# Designing an antibody Fv against a bacterial DUF4160 domain-containing protein

Target sequence: MAKVLREQGFRAVVYPNDHRPAHVHVIEAESEAVFDLHCPGGPPALRENYGFSRQDLRKIETILSRQITDICERWRAIHGAA

Starting heavy and light chains, each numbered sequentially: VH: EVQLVESGGGLIQPGGSLRLSCAASGLTLSDYKMSWVRQAPGKGLEWVSVILYDGRTFYADSVKGRFTISRDNSKNTLYLQMNSLRAEDTAVYYCARLDLGLDSWGQGTLVTVSS VL: DIQMTQSPSSLSASVGDRVTITCQASQDINRYLNWYQQKPGKAPKLLIYDATTLQTGVPSRFSGSGSGTDFTFTISSLQPEDIATYYCQQGLNVPLTFGQGTRLEIK

Co-folded model of the target and the binder:
């Protein structure tokens, strides 16, 4: 896996072997969410939620939206190079 | 070809325990989220549990604290440990791969909980 | 928890008919709704994911539409092999709840 960002206790990761439309896994402790990125400009959209509160999901969406261009470039670098 | 084969079902008294197995071939279980889904006789489908890529687990409220999903990667086998069984747990239990939806299913194994 | 309500609970139709089943979510689930077919005595089979996308190998007479809370599943021209119970399921948030099912019979 490749770590894409780390902010406010959340980790966003991209798995090299996952070929779905551009997405990121956001992880904190026992919880995980999957967001479709909708590259290049977003907006990121929640696809799957495992244990995050609604408040945490809003924080995550804000973090992802703010950094969407960089995250999309990282996703493309990982999957486009392959 | 992906195949999922459940086993371990049977007749058990209330309060008893069973462990279900789901043997996989044609896929590596640790590469996927895996789920258990059950269906009471003549009733609809009920999601039971999921195990994520890295082993984190989630459960329906009706089974929390009683059921445990796990997997053994060396045997490529998914498990459902069922404790403190109740009559309402009577169902066919399916294992399924969770990707974009539950896209591969086993044939199911019947668990009957009866006094 | 997100509840999924299907309508109707059962229906009968003739070969060649257009069949429509609806599914309503108790809260917004975006497009993350799946449709399954279960033939008697068999395991369910995924037909449609993300509300509208046909799973590989699924005949084009099957389609899905909708987003948010209101979703529709359609068989454009019913075939004899389509006798089954159909389920919707939301994939957005655990617990990954199913609708109660719609039993489809051929007249």
């Amino acid at each position: 896996m490749a770590k894409v960002l780390r902010e406010q206790g959340f980790r966003a990761v991209v798995y090299p072997n996952d070929h779905r439309p551009a997405h990121v896994h956001v992880i904190e402790a026992e919880s995980e969410a999957v967001f479709d990125l909708h590259c290049p400009g977003g907006p990121p959209a929640l696809r799957e939620n495992y244990g995050f509160s609604r408040q945490d999901l809003r924080k995550i969406e804000t973090i992802l939206s703010r950094q969407i261009t960089d995250i999309c470039e990282r996703w493309r670098a990982i999957h486009g190079a392959a | 070809e992906v195949q999922l084969v459940e086993s371990g079902g049977g007749l058990i008294q209330p309060g008893g325990s069973l462990r279900l197995s789901c043997a996989a071939s044609g896929l590596t279980l640790s590469d996927y989220k895996m789920s258990w889904v059950r269906q009471a006789p003549g009733k609809g489908l009920e999601w039971v549990s999921v195990i994520l890529y890295d082993g984190r687990t989630f459960y329906a409220d009706s089974v929390k604290g009683r059921f445990t999903i796990s997997r053994d990667n060396s045997k490529n086998t998914l498990y459902l440990q069922m404790n403190s069984l109740r009559a309402e747990d009577t169902a066919v239990y399916y294992c399924a791969r969770l990707d974009l939806g539950l896209d591969s299913w086993g044939q199911g194994t019947l668990v009957t909980v009866s006094s | 928890d997100i509840q999924m309500t299907q309508s109707p609970s059962s229906l009968s139709a003739s070969v060649g008919d257009r069949v429509t089943i609806t599914c309503q979510a108790s809260q917004d689930i975006n497009r993350y709704l799946n449709w399954y077919q279960q033939k008697p005595g068999k395991a369910p089979k995924l037909l449609i994911y993300d509300a509208t996308t046909l799973q590989t190998g699924v005949p084009s007479r099957f389609s899905g539409s909708g987003s948010g809370t209101d979703f529709t599943f359609t068989i454009s021209s019913l075939q004899p092999e389509d006798i089954a119970t159909y389920y919707c399921q939301q994939g957005l948030n655990v617990p990954l709840t199913f609708g109660q099912g719609t039993r489809l019979e051929i007249k």

All structures and binding effects described here are model predictions, not experimental findings.

## Trial 1

Heavy Leu52 to Tyr, heavy Leu98 to Tyr and light Leu92 to Ile together have a strongly negative predicted effect. In the starting design, heavy Leu52 rests against target Glu32 and Tyr50, heavy Leu98 grazes Tyr50, and light Leu92 meets target Leu46 and Arg47. The variant cannot be placed reliably. Two added rings may crowd Tyr50, but no swap is tested alone.

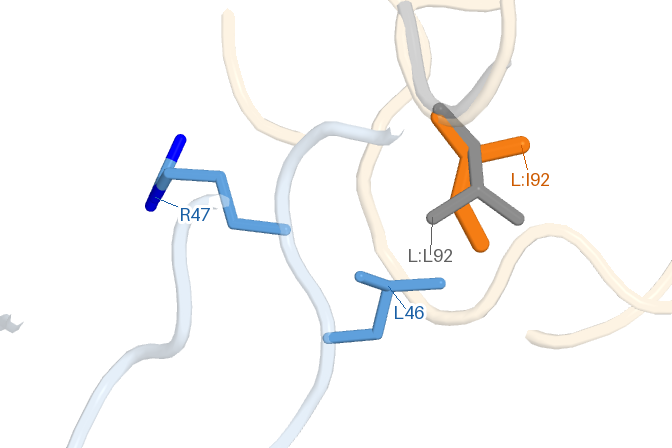
Light Leu92 to Ile, overlaid on the earlier pose near target Leu46 and Arg47, with the old side chain gray, the new one orange and target residues blue. Each close-up shows one of several predicted models, with close polar atoms joined by dashes; the text goes by what most predictions agree on, which may be fewer bonds.

## Trial 2

With heavy Lys33 to Arg, in CDR-H1, the design is predicted to bind more tightly and becomes the incumbent, the best design so far. Arginine keeps the salt bridge to target Glu48, while the Tyr50 contact and the proximity to positively charged Arg20 disappear. Heavy Asp31 gains a hydrogen bond to target Asn17. Reduced repulsion or that new bond could explain the gain.

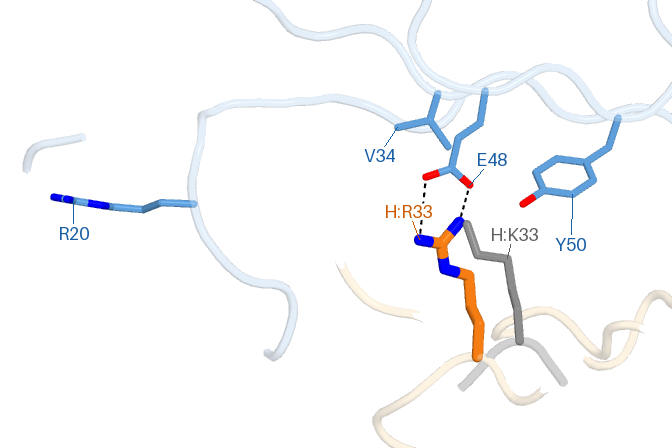
Heavy Lys33 to Arg, with target Arg20, Glu48 and Tyr50.

## Trial 3

Combining heavy Asp54 to Glu, heavy Arg56 to Tyr and light Leu92 to Ile gives a negative predicted effect. Heavy Glu54 escapes the like charge of target Glu32, forming a salt bridge with Arg11 and a hydrogen bond with Tyr15. However, heavy Tyr56 gives up arginine's salt bridge to Glu32, and light Ile92 loses contact with target Arg47. These losses may outweigh the gains.

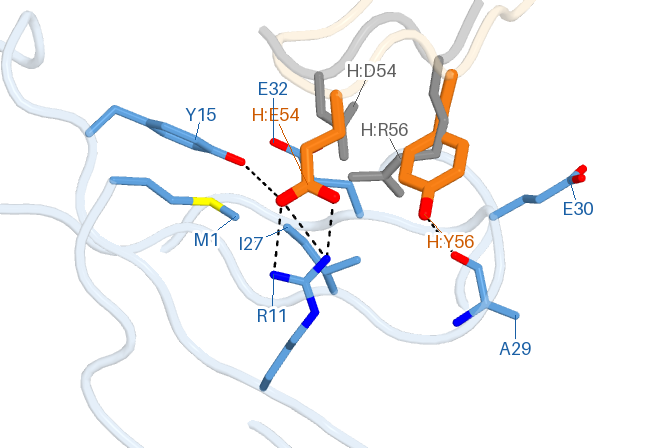
Heavy Arg56 to Tyr and Asp54 to Glu, with target Arg11, Tyr15, Glu30 and Glu32.

## Trial 4

After heavy Leu100 to Asp, the design is predicted to bind much more weakly. This CDR-H3 leucine only brushes target Arg20, Pro21 and Arg47, and an acid might seem a natural partner for the arginines. Yet no dependable pose emerges. Perhaps the short carboxylate loses its surrounding water without reaching either charge.

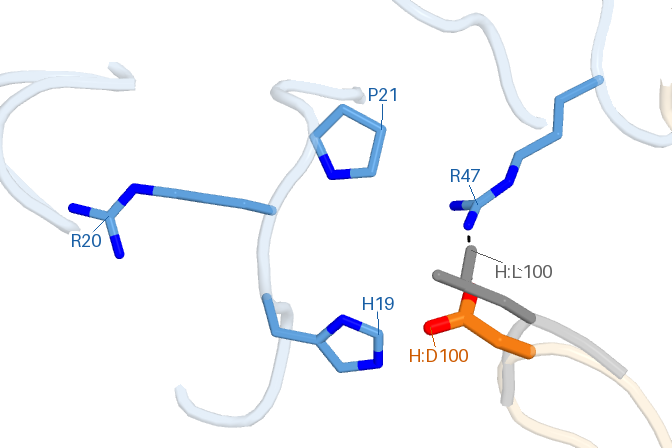
Heavy Leu100 to Asp, with target Arg20, Pro21 and Arg47.

## Trial 5

For heavy Arg56 to Asn, light Leu92 to Trp and light Val94 to Ile, the predicted effect is negative. Heavy Asn56 bonds to the backbone of target Ala29 but cannot replace the Glu32 salt bridge. In CDR-L3, light Trp92 loses target Arg47, and light Ile94 loses its backbone hydrogen bond to target Asn49. Any of these losses could contribute.

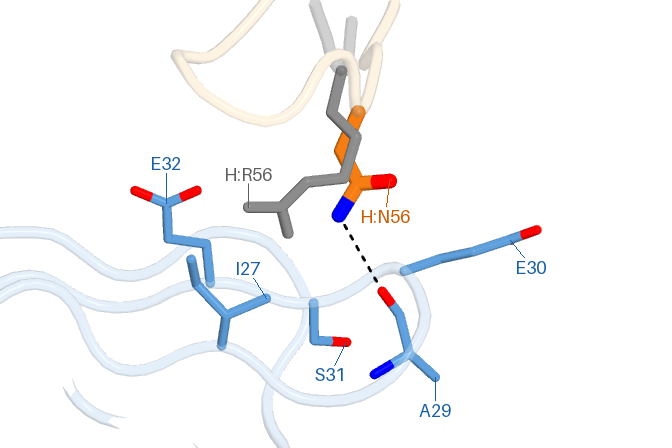
Heavy Arg56 to Asn, with target Ala29, Glu30 and Glu32.

## Trial 6

A design with heavy Arg33 to Thr, light Arg31 to Pro and light Gly91 to His is predicted to bind far more weakly. Its pose is uncertain. The two arginines had formed salt bridges with target Glu48 and Asp36, respectively, which neutral replacements cannot do. Histidine also adds bulk where glycine lay close to target Arg47 and Glu48.

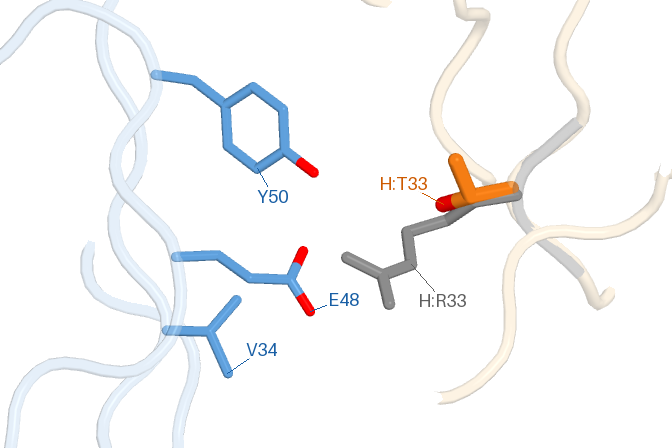
Heavy Arg33 to Thr, overlaid on the earlier pose near target Val34, Glu48 and Tyr50.

## Trial 7

Heavy Asp54 to Asn, heavy Arg56 to Val and light Gln27 to Gly produce a large negative predicted effect. Heavy Asn54 removes a like charge near target Glu32, but heavy Val56 retains only the Glu30 contact, losing Ile27, the Ser31 backbone bond and the Glu32 salt bridge. Light position 27 has no lasting contact either way, so losing the arginine is the likeliest cause.

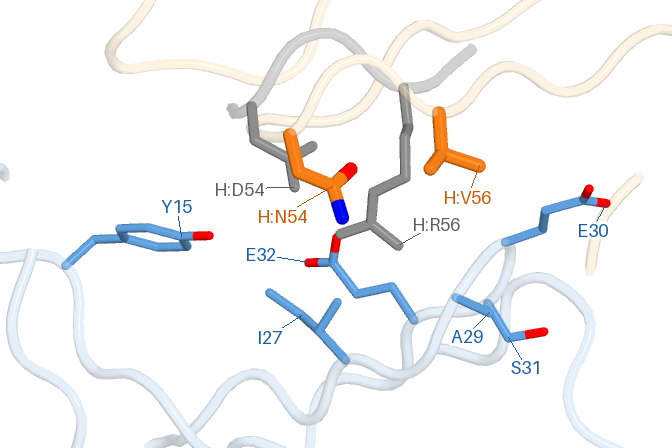
Heavy Arg56 to Val and Asp54 to Asn, with target Ile27, Glu30, Ser31 and Glu32.

## Trial 8

Light Tyr32 to Ile leaves predicted binding essentially unchanged, and the incumbent stays. This CDR-L1 tyrosine hydrogen-bonds to target Asp36 and lies against Leu46 and Arg47. Isoleucine keeps only the Arg47 contact, suggesting that the other two add little net benefit.

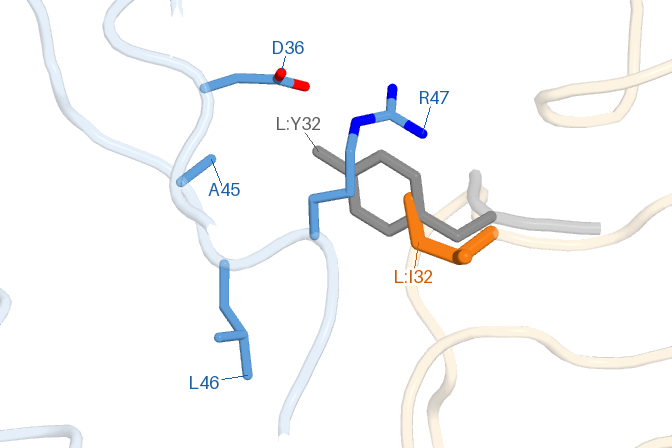
Light Tyr32 to Ile, with target Asp36, Leu46 and Arg47.

## Trial 9

The predicted effect of heavy Arg33 to Asn, Arg56 to Leu and Phe58 to Ile is strongly negative. The model finds no convincing placement. These swaps remove the charges paired with target Glu48 and Glu32, along with a ring that rests against Tyr50, so several supports may fail at once.

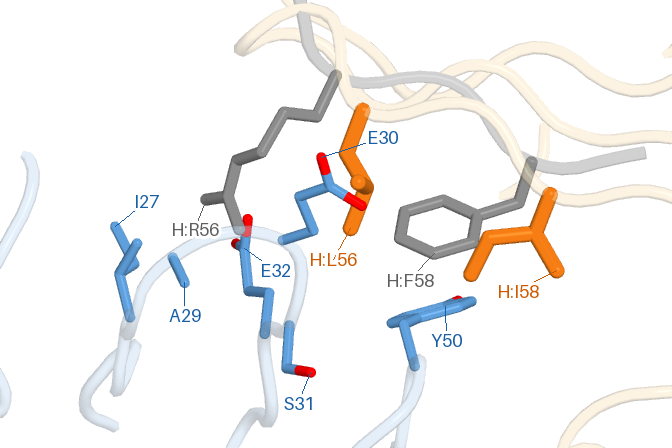
Heavy Arg56 to Leu and Phe58 to Ile, with target Glu30, Glu32 and Tyr50.

## Trial 10

With heavy Phe58 to His, heavy Asp99 to Tyr and light Leu96 to Trp, the design is predicted to bind more tightly, making it the new incumbent. Heavy His58 keeps the contact with target Tyr50 and adds a hydrogen bond to the Glu30 backbone. Heavy Asp99 sat near the like charge of target Asp18, whereas tyrosine lies against Arg20 and hydrogen-bonds to its backbone. Light Trp96 reaches Tyr50, which leucine did not steadily touch. Heavy Asp31 loses its bond to target Asn17, but all three swaps add contacts and any could underlie the gain.

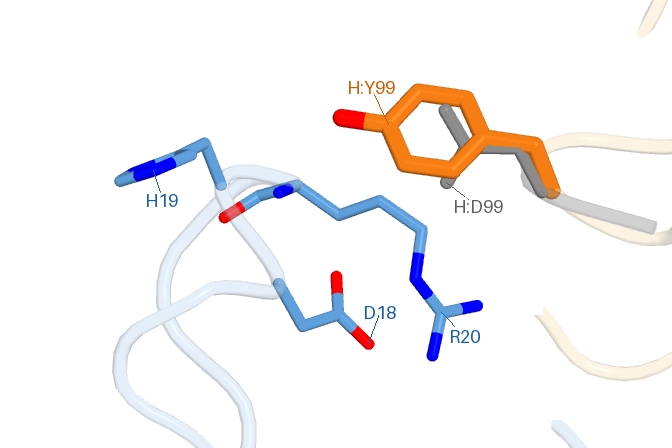
Heavy Asp99 to Tyr, with target Asp18, His19 and Arg20.

## Trial 11

Heavy Leu100 to Met, light Arg31 to Lys and light Tyr32 to Ile have a positive predicted effect, and all three enter the incumbent. Flexible heavy Met100 extends leucine's contact with target Arg20 to include Pro21. Light Lys31 loses the salt bridge to target Asp36 and remains near the like charge of Arg47, while light Ile32 again touches only Arg47. Better nonpolar contact through methionine is a plausible but unproven explanation.

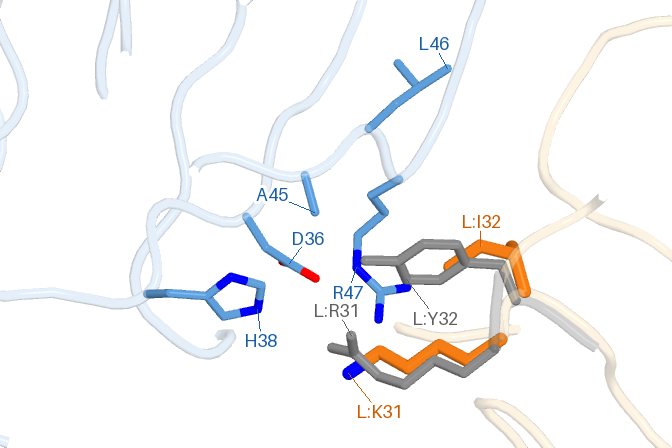
Light Tyr32 to Ile and Arg31 to Lys, with target Asp36, Leu46 and Arg47.

## Trial 12

Swapping heavy Arg33 to Lys makes no clear predicted difference, so arginine stays. Both residues now sit near target Arg20 and pair with Glu48. Lysine also reaches Glu32 and Tyr50, while heavy Arg56 loses some contact with Glu32. Arginine's advantage in trial 2 therefore seems to depend on the surrounding residues.

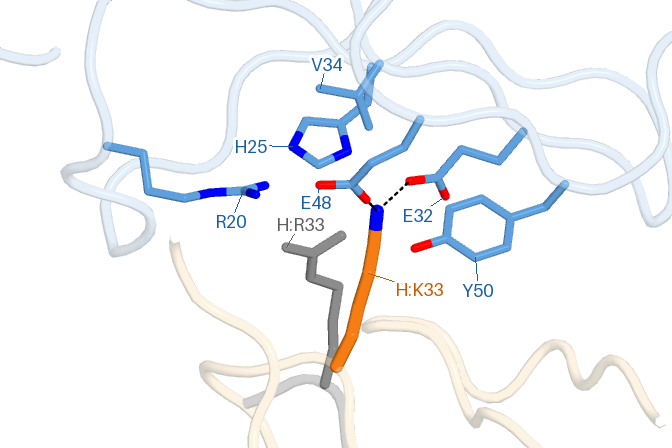
Heavy Arg33 to Lys, with target Arg20, Glu32, Glu48 and Tyr50.

## Trial 13

Given heavy Leu52 to Phe, heavy Tyr99 to Asp and light Leu92 to Thr, the design is predicted to bind much more weakly. Heavy Asp99 loses the hydrogen bonds to target Arg20. Light Thr92 trades nonpolar contact with target Leu46 and Arg47 for a bond to the Arg47 backbone. Heavy Phe52 gains target His25, but its bulk may disturb its neighbours: heavy Val50 loses target Tyr50, and heavy Arg56 loses its bond to Ser31.

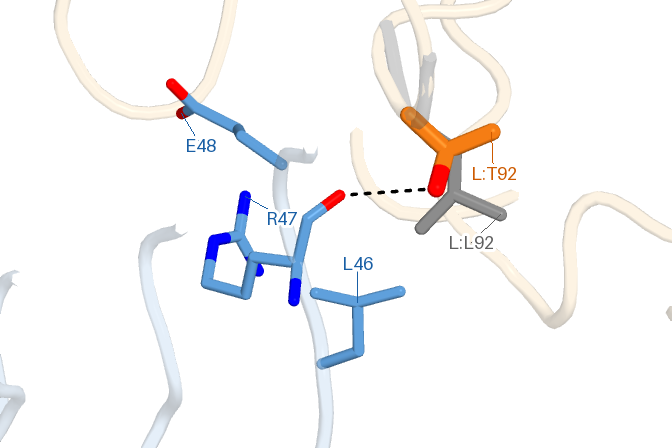
Light Leu92 to Thr, with target Leu46, Arg47 and Glu48.

## Trial 14

The predicted effect of light Ile32 to Glu is negative. Glutamate keeps the contact with target Arg47 and even adds a salt bridge, so the contacts alone do not explain the result. Light Asp50 already pairs with that arginine, and a second acid may not repay the cost of shedding water.

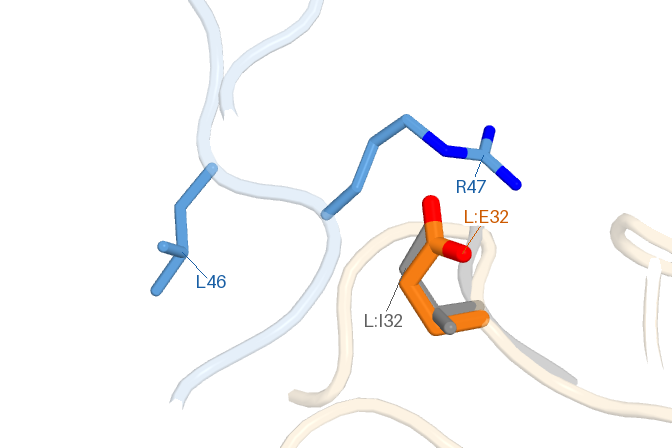
Light Ile32 to Glu, with target Leu46 and Arg47.

## Trial 15

Heavy Tyr99 to Asp, heavy Met100 to Leu and light Trp96 to Phe yield a design predicted to bind more weakly. Heavy Asp99 exchanges the bonds to target Arg20 for proximity to acidic Asp18, and heavy Leu100 touches Arg47 instead of Pro21. Light Phe96 still meets target Tyr50, which points toward the CDR-H3 swaps as the cause.

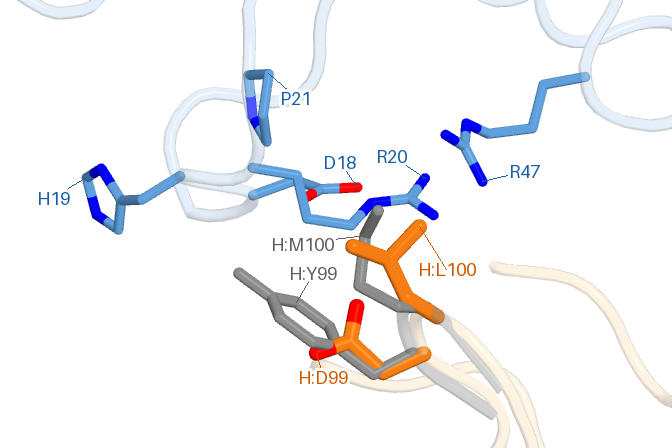
Heavy Tyr99 to Asp and Met100 to Leu, with target Asp18, Arg20, Pro21 and Arg47.

## Trial 16

For heavy Arg33 to Lys, heavy His58 to Phe and light Ile32 to Ser, the predicted effect is negative. Heavy Lys33 repeats its contacts from trial 12, where it was neutral. Heavy Phe58 cannot hydrogen-bond to the target Glu30 backbone, and light Ser32 replaces nonpolar contact with target Arg47 by a bond to its backbone. These two swaps are the likelier causes.

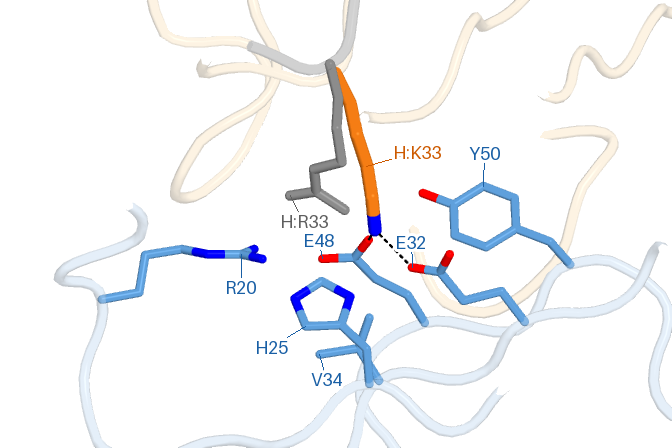
Heavy Arg33 to Lys, with target Arg20, Glu32, Glu48 and Tyr50.

## The final design and what the target wants

The best design comes from trial 11. It carries heavy Arg33, His58, Tyr99 and Met100 with light Lys31, Ile32 and Trp96. It is predicted to bind much more tightly than the start, and its interface is modelled with confidence.

Final sequences: VH: EVQLVESGGGLIQPGGSLRLSCAASGLTLSDYRMSWVRQAPGKGLEWVSVILYDGRTHYADSVKGRFTISRDNSKNTLYLQMNSLRAEDTAVYYCARLYMGLDSWGQGTLVTVSS VL: DIQMTQSPSSLSASVGDRVTITCQASQDINKILNWYQQKPGKAPKLLIYDATTLQTGVPSRFSGSGSGTDFTFTISSLQPEDIATYYCQQGLNVPWTFGQGTRLEIK

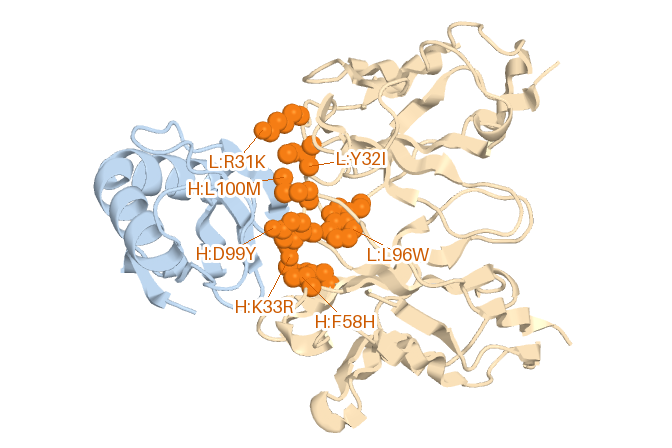
The final complex, with the target pale blue, the binder pale orange and side chains that differ from the start as orange spheres.

The predictions favor positive charges facing the target's acidic strand residues: arginine or lysine at heavy 33 for Glu48, and arginine at heavy 56 for Glu32. Around target Tyr50, they favor nonpolar and aromatic side chains, namely heavy Val50, Leu52 and His58 with light Val94 and Trp96. Light Leu92 covers target Leu46 and Arg47, and the CDR-L3 backbone bonds to Asn49. The target loop bearing Arg20 and Pro21 suits heavy Tyr99 and Met100. Many of these preferences rest on grouped swaps.

The predictions discourage removing the heavy-chain charges at 33 and 56, putting a ring at heavy 52, or adding acids simply because a target arginine is close. Heavy Asp100 and light Glu32 each fare worse alone, and both positions do better with a hydrophobic side chain.